Designing a minibinder against a Solimonas serine hydrolase

The surface covered by this 80-residue minibinder comprises an exposed strand, the helices beside it and the long C-terminal tail of a serine hydrolase family protein from Solimonas. Every structure and every effect on binding here comes from computer prediction, so each is a plausible guess and not a measurement.

Target sequence: MSWQTNLRYLIVPGLRSSGPGHWQTHWESALGATRVEQLDWDTPDLERWSARVVAAVNPDPRPAVLIAHSFGTLAAVHALRRVAPKIRGLLLVAPAAPEKFGITRLLPQLPLGIPSILVGSQSDPWLSLSRARALAATWDSEFLNLGDAGHVNTDSGYGPWADGLKLLERLEAKQETPRAVPRRSPALVPGFAKPALTQAASFAW

Starting binder: MRDNIYLYIFDGEERYIDIDEAEVLWEKGGYKIYYKDGLLFYLDMKDNSLYPIENEEDKKEVKKYFPGFDIVLDIVKRRR

Each candidate carries mutations in the binder and is compared with the reference, the best design up to that point.

Q: Binder Glu27, on the third strand, forms a salt bridge with target Arg133 and pairs backbones with target Phe143. What does Glu27→Asp do?

A: It is predicted to destabilize the complex greatly, and no reliable pose emerges. Aspartate keeps the charge but is one carbon shorter, so it may be unable to reach Arg133 while the strands stay paired.

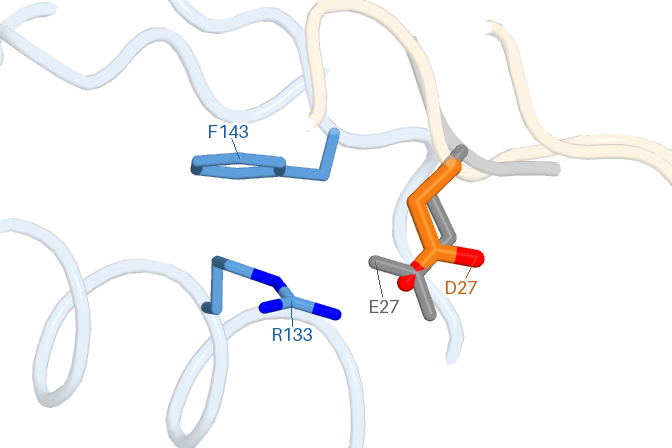
Glu27→Asp, laid onto the earlier pose near Arg133 and Phe143, with the old side chain gray, the new one orange and target residues blue. Each close-up shows one of several predicted models, with close polar atoms joined by dashes; a bond that most other predictions lack is treated as absent in the text.

Q: On neighboring binder strands, Tyr42 rests on target Val181, while Tyr51 hydrogen-bonds to target Arg183 and contacts Pro186 and Ala187. How does Tyr42→Phe/Tyr51→Phe fare?

A: Predicted stability is essentially unchanged, so the reference stays. Phe42 has no lasting contact and Phe51 only grazes Arg183. The binder shifts, and a new hydrogen bond from its Tyr65 to the backbone of target Arg179 may offset the losses.

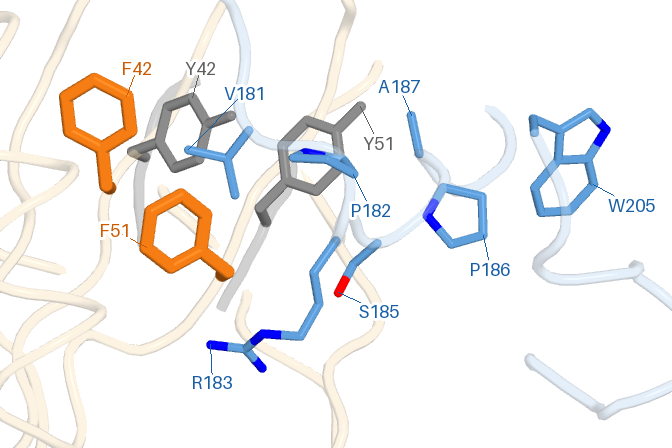
Tyr42→Phe/Tyr51→Phe, with target residues including Val181, Arg183, Pro186 and Ala187.

Q: Binder Lys32, on the fourth strand, sits close to the positive charge of target Arg133. What follows from Lys32→Ala?

A: A large stabilization of the complex is predicted, and this candidate becomes the reference. Alanine makes no steady contact itself, but in the shifted pose binder Glu27 packs against Arg133, binder Tyr34 hydrogen-bonds to it, and binder Trp26 meets target Pro178. Removing the repulsion probably lets the binder settle around the arginine.

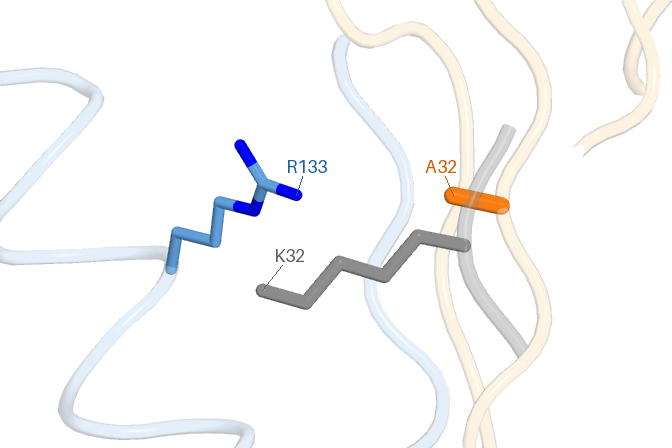
Lys32→Ala beside target Arg133.

Q: Binder Trp26, on the third strand, hydrogen-bonds to target Glu142 and lies against Leu144 and Pro178. What about Trp26→Arg?

A: The mutation is predicted to destabilize the complex severely. Arginine forms a salt bridge with Glu142, but loses Pro178 and brings its charge near target Arg170. One new ion pair apparently cannot make up for that repulsion and the missing ring.

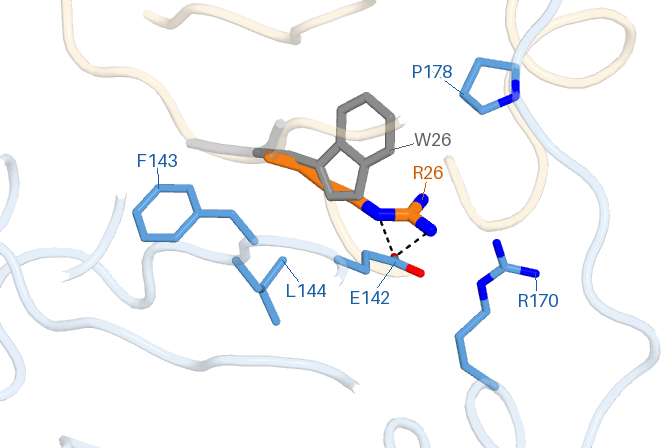
Trp26→Arg among target Glu142, Phe143, Leu144, Arg170 and Pro178.

Q: Binder Leu50, on the sixth strand, now has no steady partner, while Ile75 in the second helix touches target Leu144, Asn145 and Leu146. How does Leu50→Tyr/Ile75→Asp compare?

A: The pair is predicted to destabilize the complex. Tyr50 merely brushes target Pro186, and Asp75 loses Leu144 and hardly reaches the other two. Placing a charge against leucines is the likelier cause, though neither mutation is tried alone.

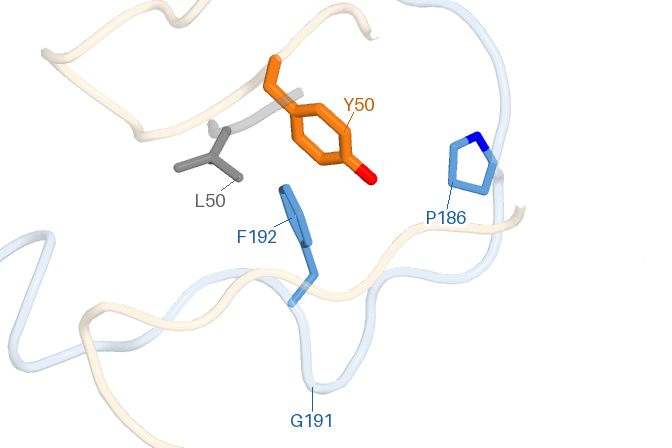
Leu50→Tyr near target Pro186, Gly191 and Phe192.

Q: In the binder's loops, Met45 grazes target Arg133 and Phe66 rests on target Pro178. What is the effect of Met45→Leu/Phe66→Ile?

A: Together they are predicted to stabilize the complex, and both pass into the new reference. Leu45 has no steady contact, while Ile66 packs on target Val181. Binder Tyr42 gains a hydrogen bond to the Val181 backbone, binder Pro67 gains one through its backbone to target Arg170, and binder Lys28 reaches Pro178. The smaller, branched side chain may seat the tail better, but the credit cannot be divided.

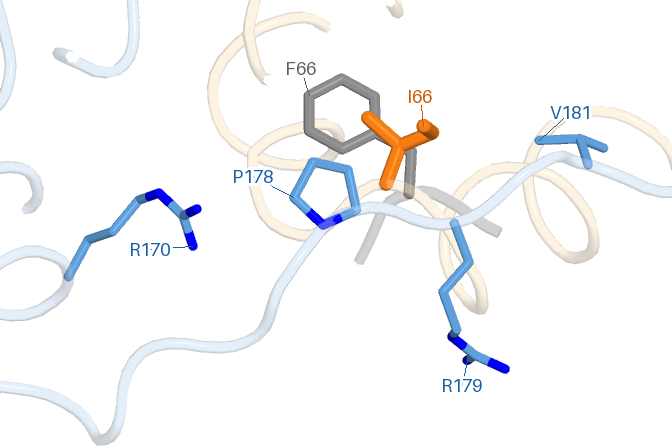
Phe66→Ile with target Arg170, Pro178, Arg179 and Val181.

Q: Binder Gly68, in the loop before the second helix, lightly touches target Glu142 and Arg170. What happens with Gly68→Ile?

A: The model predicts no real change in stability, and glycine is kept. Isoleucine packs on both residues, but the pose moves, and binder Lys64 and Tyr65 lose their backbone hydrogen bonds to target Arg179. Gains and losses seem to cancel.

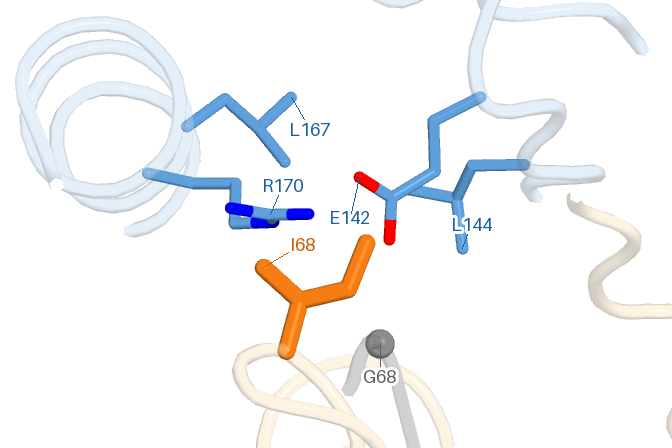
Gly68→Ile near target Glu142, Leu144, Leu167 and Arg170.

Q: Binder Arg2, in the opening loop, has no steady partner, whereas Tyr42 now both contacts target Val181 and hydrogen-bonds to its backbone. What does Arg2→Asp/Tyr42→Phe do?

A: Destabilization of the complex is predicted. Neither new residue holds the target, and binder Glu27 stops packing on target Arg133. Phe42 was tolerated in an earlier pair, before this hydrogen bond existed, so the hydroxyl may matter only in the present arrangement. The charge reversal at position 2 could also contribute.

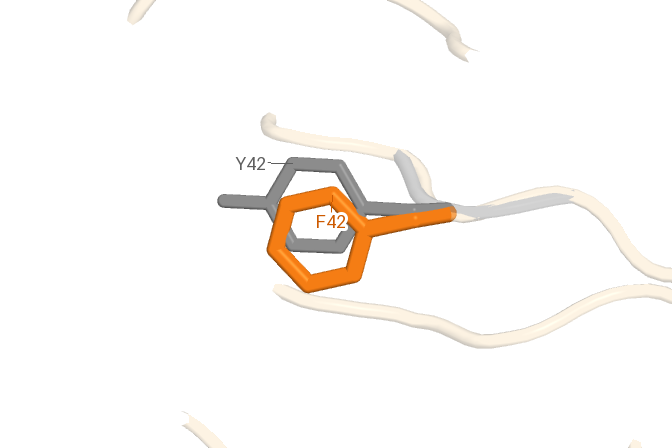
Tyr42→Phe, with the old binder laid onto the new pose and no target residue near enough to draw.

Q: Binder Pro67 lies along target Glu176, Thr177 and Pro178, its loop backbone bonded to Arg170. Binder Asp74, in the second helix, forms a salt bridge with target Lys166. How does Pro67→Glu/Asp74→Trp fare?

A: These mutations are predicted to destabilize the complex sharply. Glu67 scarcely touches Arg170, Trp74 trades the salt bridge for contact with target Leu146, and binder Tyr31 and Lys64 lose bonds to the tail. The loss of proline's rigidity, of the ion pair, or of both could be responsible.

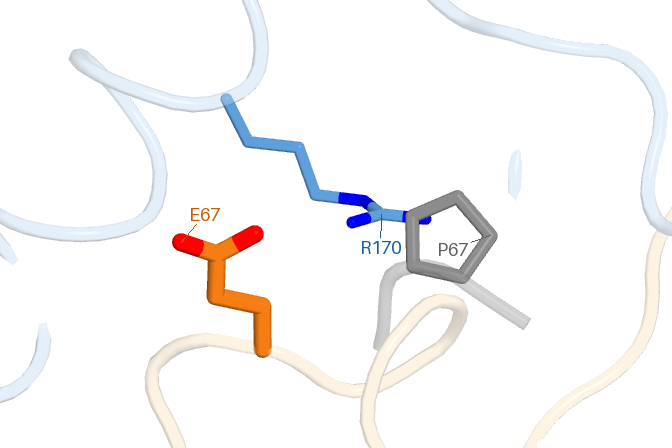
Pro67→Glu near target Arg170, with the old binder laid onto the new pose.

Q: Binder Glu23, on the third strand, touches target Gln122 and hydrogen-bonds to Asn145. What comes of Glu23→Gln?

A: Predicted stability stays about level, and the reference stands. Glutamine keeps the Gln122 contact but not the hydrogen bond, suggesting that neither this bond nor the negative charge is essential.

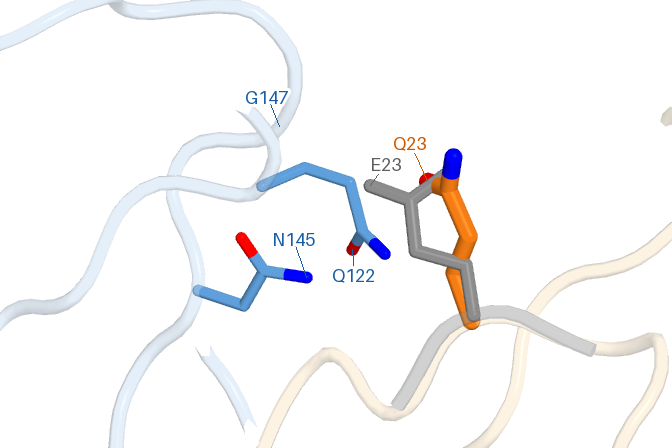
Glu23→Gln with target Gln122, Asn145 and Gly147.

Q: Binder Tyr31, on the fourth strand, lies against target Pro178, Arg179 and Ala180 and hydrogen-bonds to the Ala180 backbone. Binder Arg79, near the chain's end, grazes target Leu146 and Gly147. What about Tyr31→Trp/Arg79→Gln?

A: The candidate is predicted to destabilize the complex. Gln79 sits closer against Leu146 and Gly147, but Trp31 has no lasting hold on the tail, and the pose shifts. The larger ring may not fit where tyrosine did, although its effect is not isolated.

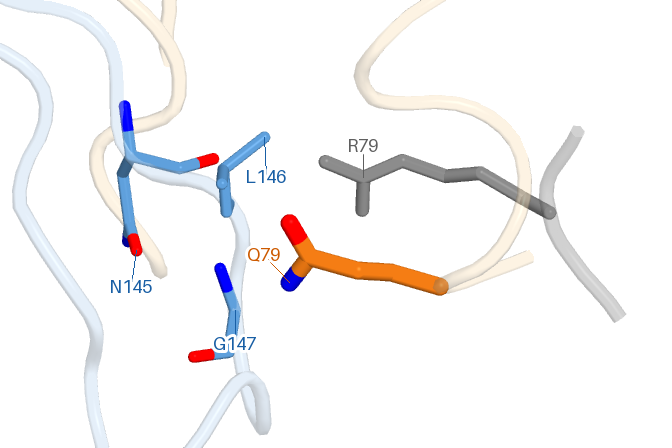
Arg79→Gln beside target Asn145, Leu146 and Gly147.

Q: Binder Leu7, on the first strand, brushes target Lys194, while Glu27 still engages target Arg133 and Phe143. What does Leu7→Phe/Glu27→Arg do?

A: The prediction is a drastic destabilization of the complex, with no dependable pose. Arginine would turn the attraction to Arg133 into repulsion. That fits the sensitivity seen with aspartate here, though Phe7 may play a part.

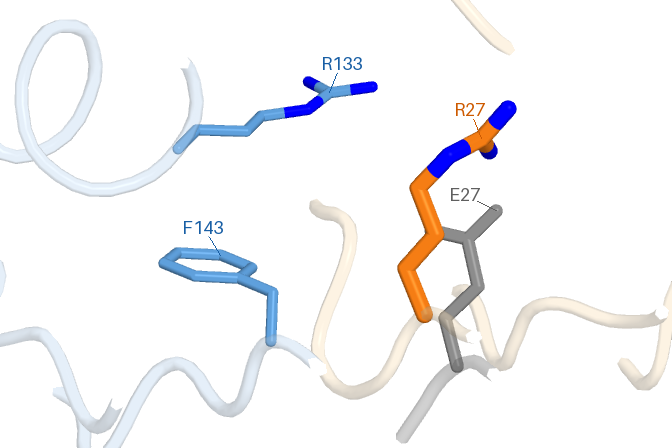
Glu27→Arg with target Arg133 and Phe143.

Q: Binder Lys28, on the third strand, forms a salt bridge and a hydrogen bond with target Asp140 and touches Glu142 and Pro178. Arg79 only skims target Leu146 and Gly147. How does Lys28→Gly/Arg79→Ala compare?

A: This combination is predicted to destabilize the complex. Ala79 packs on Leu146, but Gly28 retains only a faint contact with Glu142, and binder Trp26 loses its hydrogen bond to that residue. Glycine removes a well-placed positive charge and may loosen the strand, making it the more plausible cause.

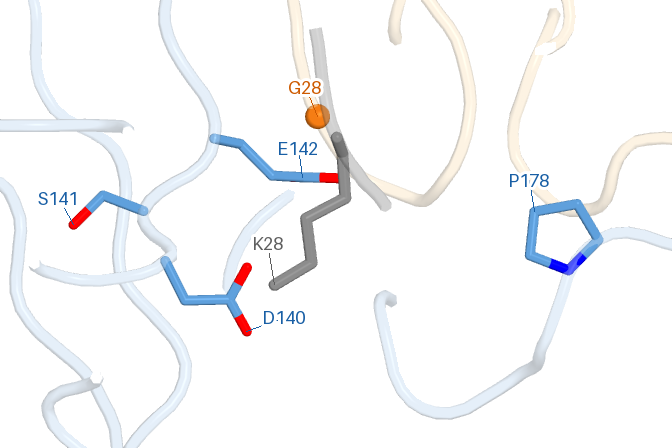
Lys28→Gly near target Asp140, Ser141, Glu142 and Pro178.

Q: Binder Glu23 meets target Gln122 and Asn145, and Ile71 in the second helix nestles against target Leu144, Leu167 and Arg170. What follows from Glu23→Arg/Ile71→Arg?

A: The complex is predicted to be strongly destabilized, and no trustworthy pose is found. Arg71 would push a positive charge between leucines and next to Arg170. Position 23 accepts glutamine, but that does not show it accepts arginine.

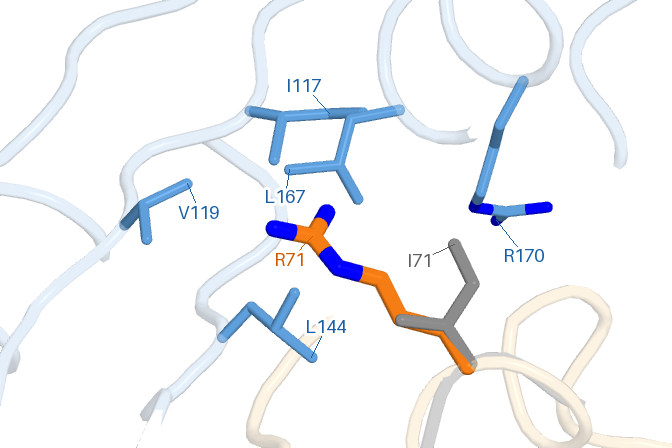
Ile71→Arg, laid onto the earlier pose, with target residues including Leu144, Leu167 and Arg170.

Q: Binder Tyr31 holds target Pro178 through Ala180, and Ile66 rests on target Val181. What is the effect of Tyr31→Phe/Ile66→Gln?

A: The two are predicted to destabilize the complex. Phe31 keeps the packing but cannot hydrogen-bond to Ala180, while Gln66 gives up Val181 for a hydrogen bond to the backbone of target Arg179. Either loss might explain the result, and both replacements tried for Tyr31 forfeit its bond.

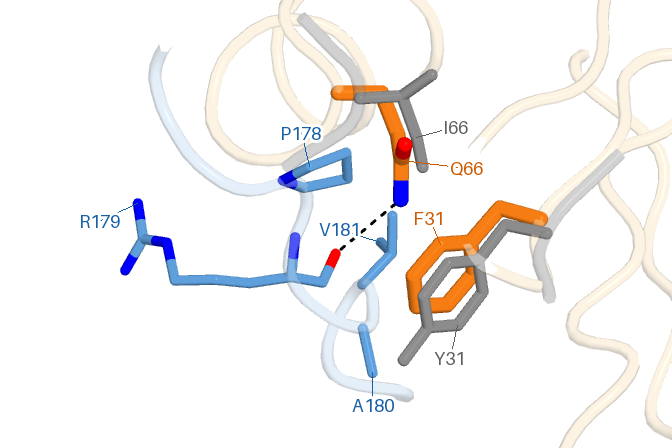
Tyr31→Phe/Ile66→Gln along target Pro178, Arg179, Ala180 and Val181.

Q: Binder Tyr65, in the first helix, pairs backbones with target Arg179 and lies along the tail from there to Pro182. What happens with Tyr65→Phe?

A: Stability is predicted to be much the same, so tyrosine stays. Phenylalanine preserves all these contacts, suggesting that the ring and backbone do the work.

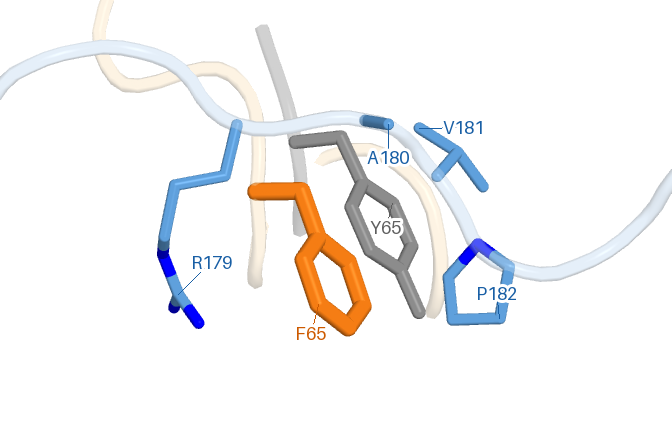
Tyr65→Phe along target Arg179, Ala180, Val181 and Pro182.

The best design overall carries Lys32→Ala/Met45→Leu/Phe66→Ile. Its interface is modelled with confidence, and it is predicted to form a far more stable complex than the starting binder.

Final binder: MRDNIYLYIFDGEERYIDIDEAEVLWEKGGYAIYYKDGLLFYLDLKDNSLYPIENEEDKKEVKKYIPGFDIVLDIVKRRR

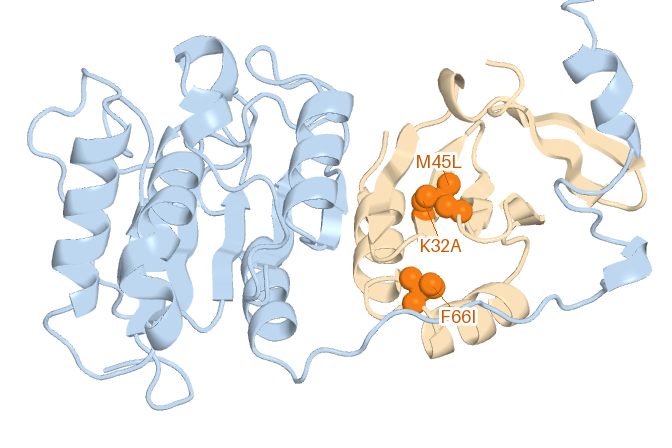
The whole final complex, with the target pale blue, the binder pale orange and the side chains that differ from the start as orange spheres.

The predictions favor a binder strand paired with target Phe143 and Asn145. On that strand they favor a full-length glutamate at position 27 for target Arg133, tryptophan at 26 against Glu142 and Pro178, and probably lysine at 28 for Asp140. A small, neutral residue at binder position 32 is preferred to lysine.

Elsewhere the evidence comes mostly from paired mutations. It favors nonpolar residues at binder positions 71 and 75 against the target's leucines, and aspartate at 74 for target Lys166. The target's tail appears best held by binder tyrosines at 31 and 42, isoleucine at 66, proline at 67 and an aromatic ring at 65. The modelled liabilities are positive charge near target Arg133 or Arg170, a shortened side chain at binder position 27, charge against the leucine patch, and extra packing bought at the cost of hydrogen bonds to the tail.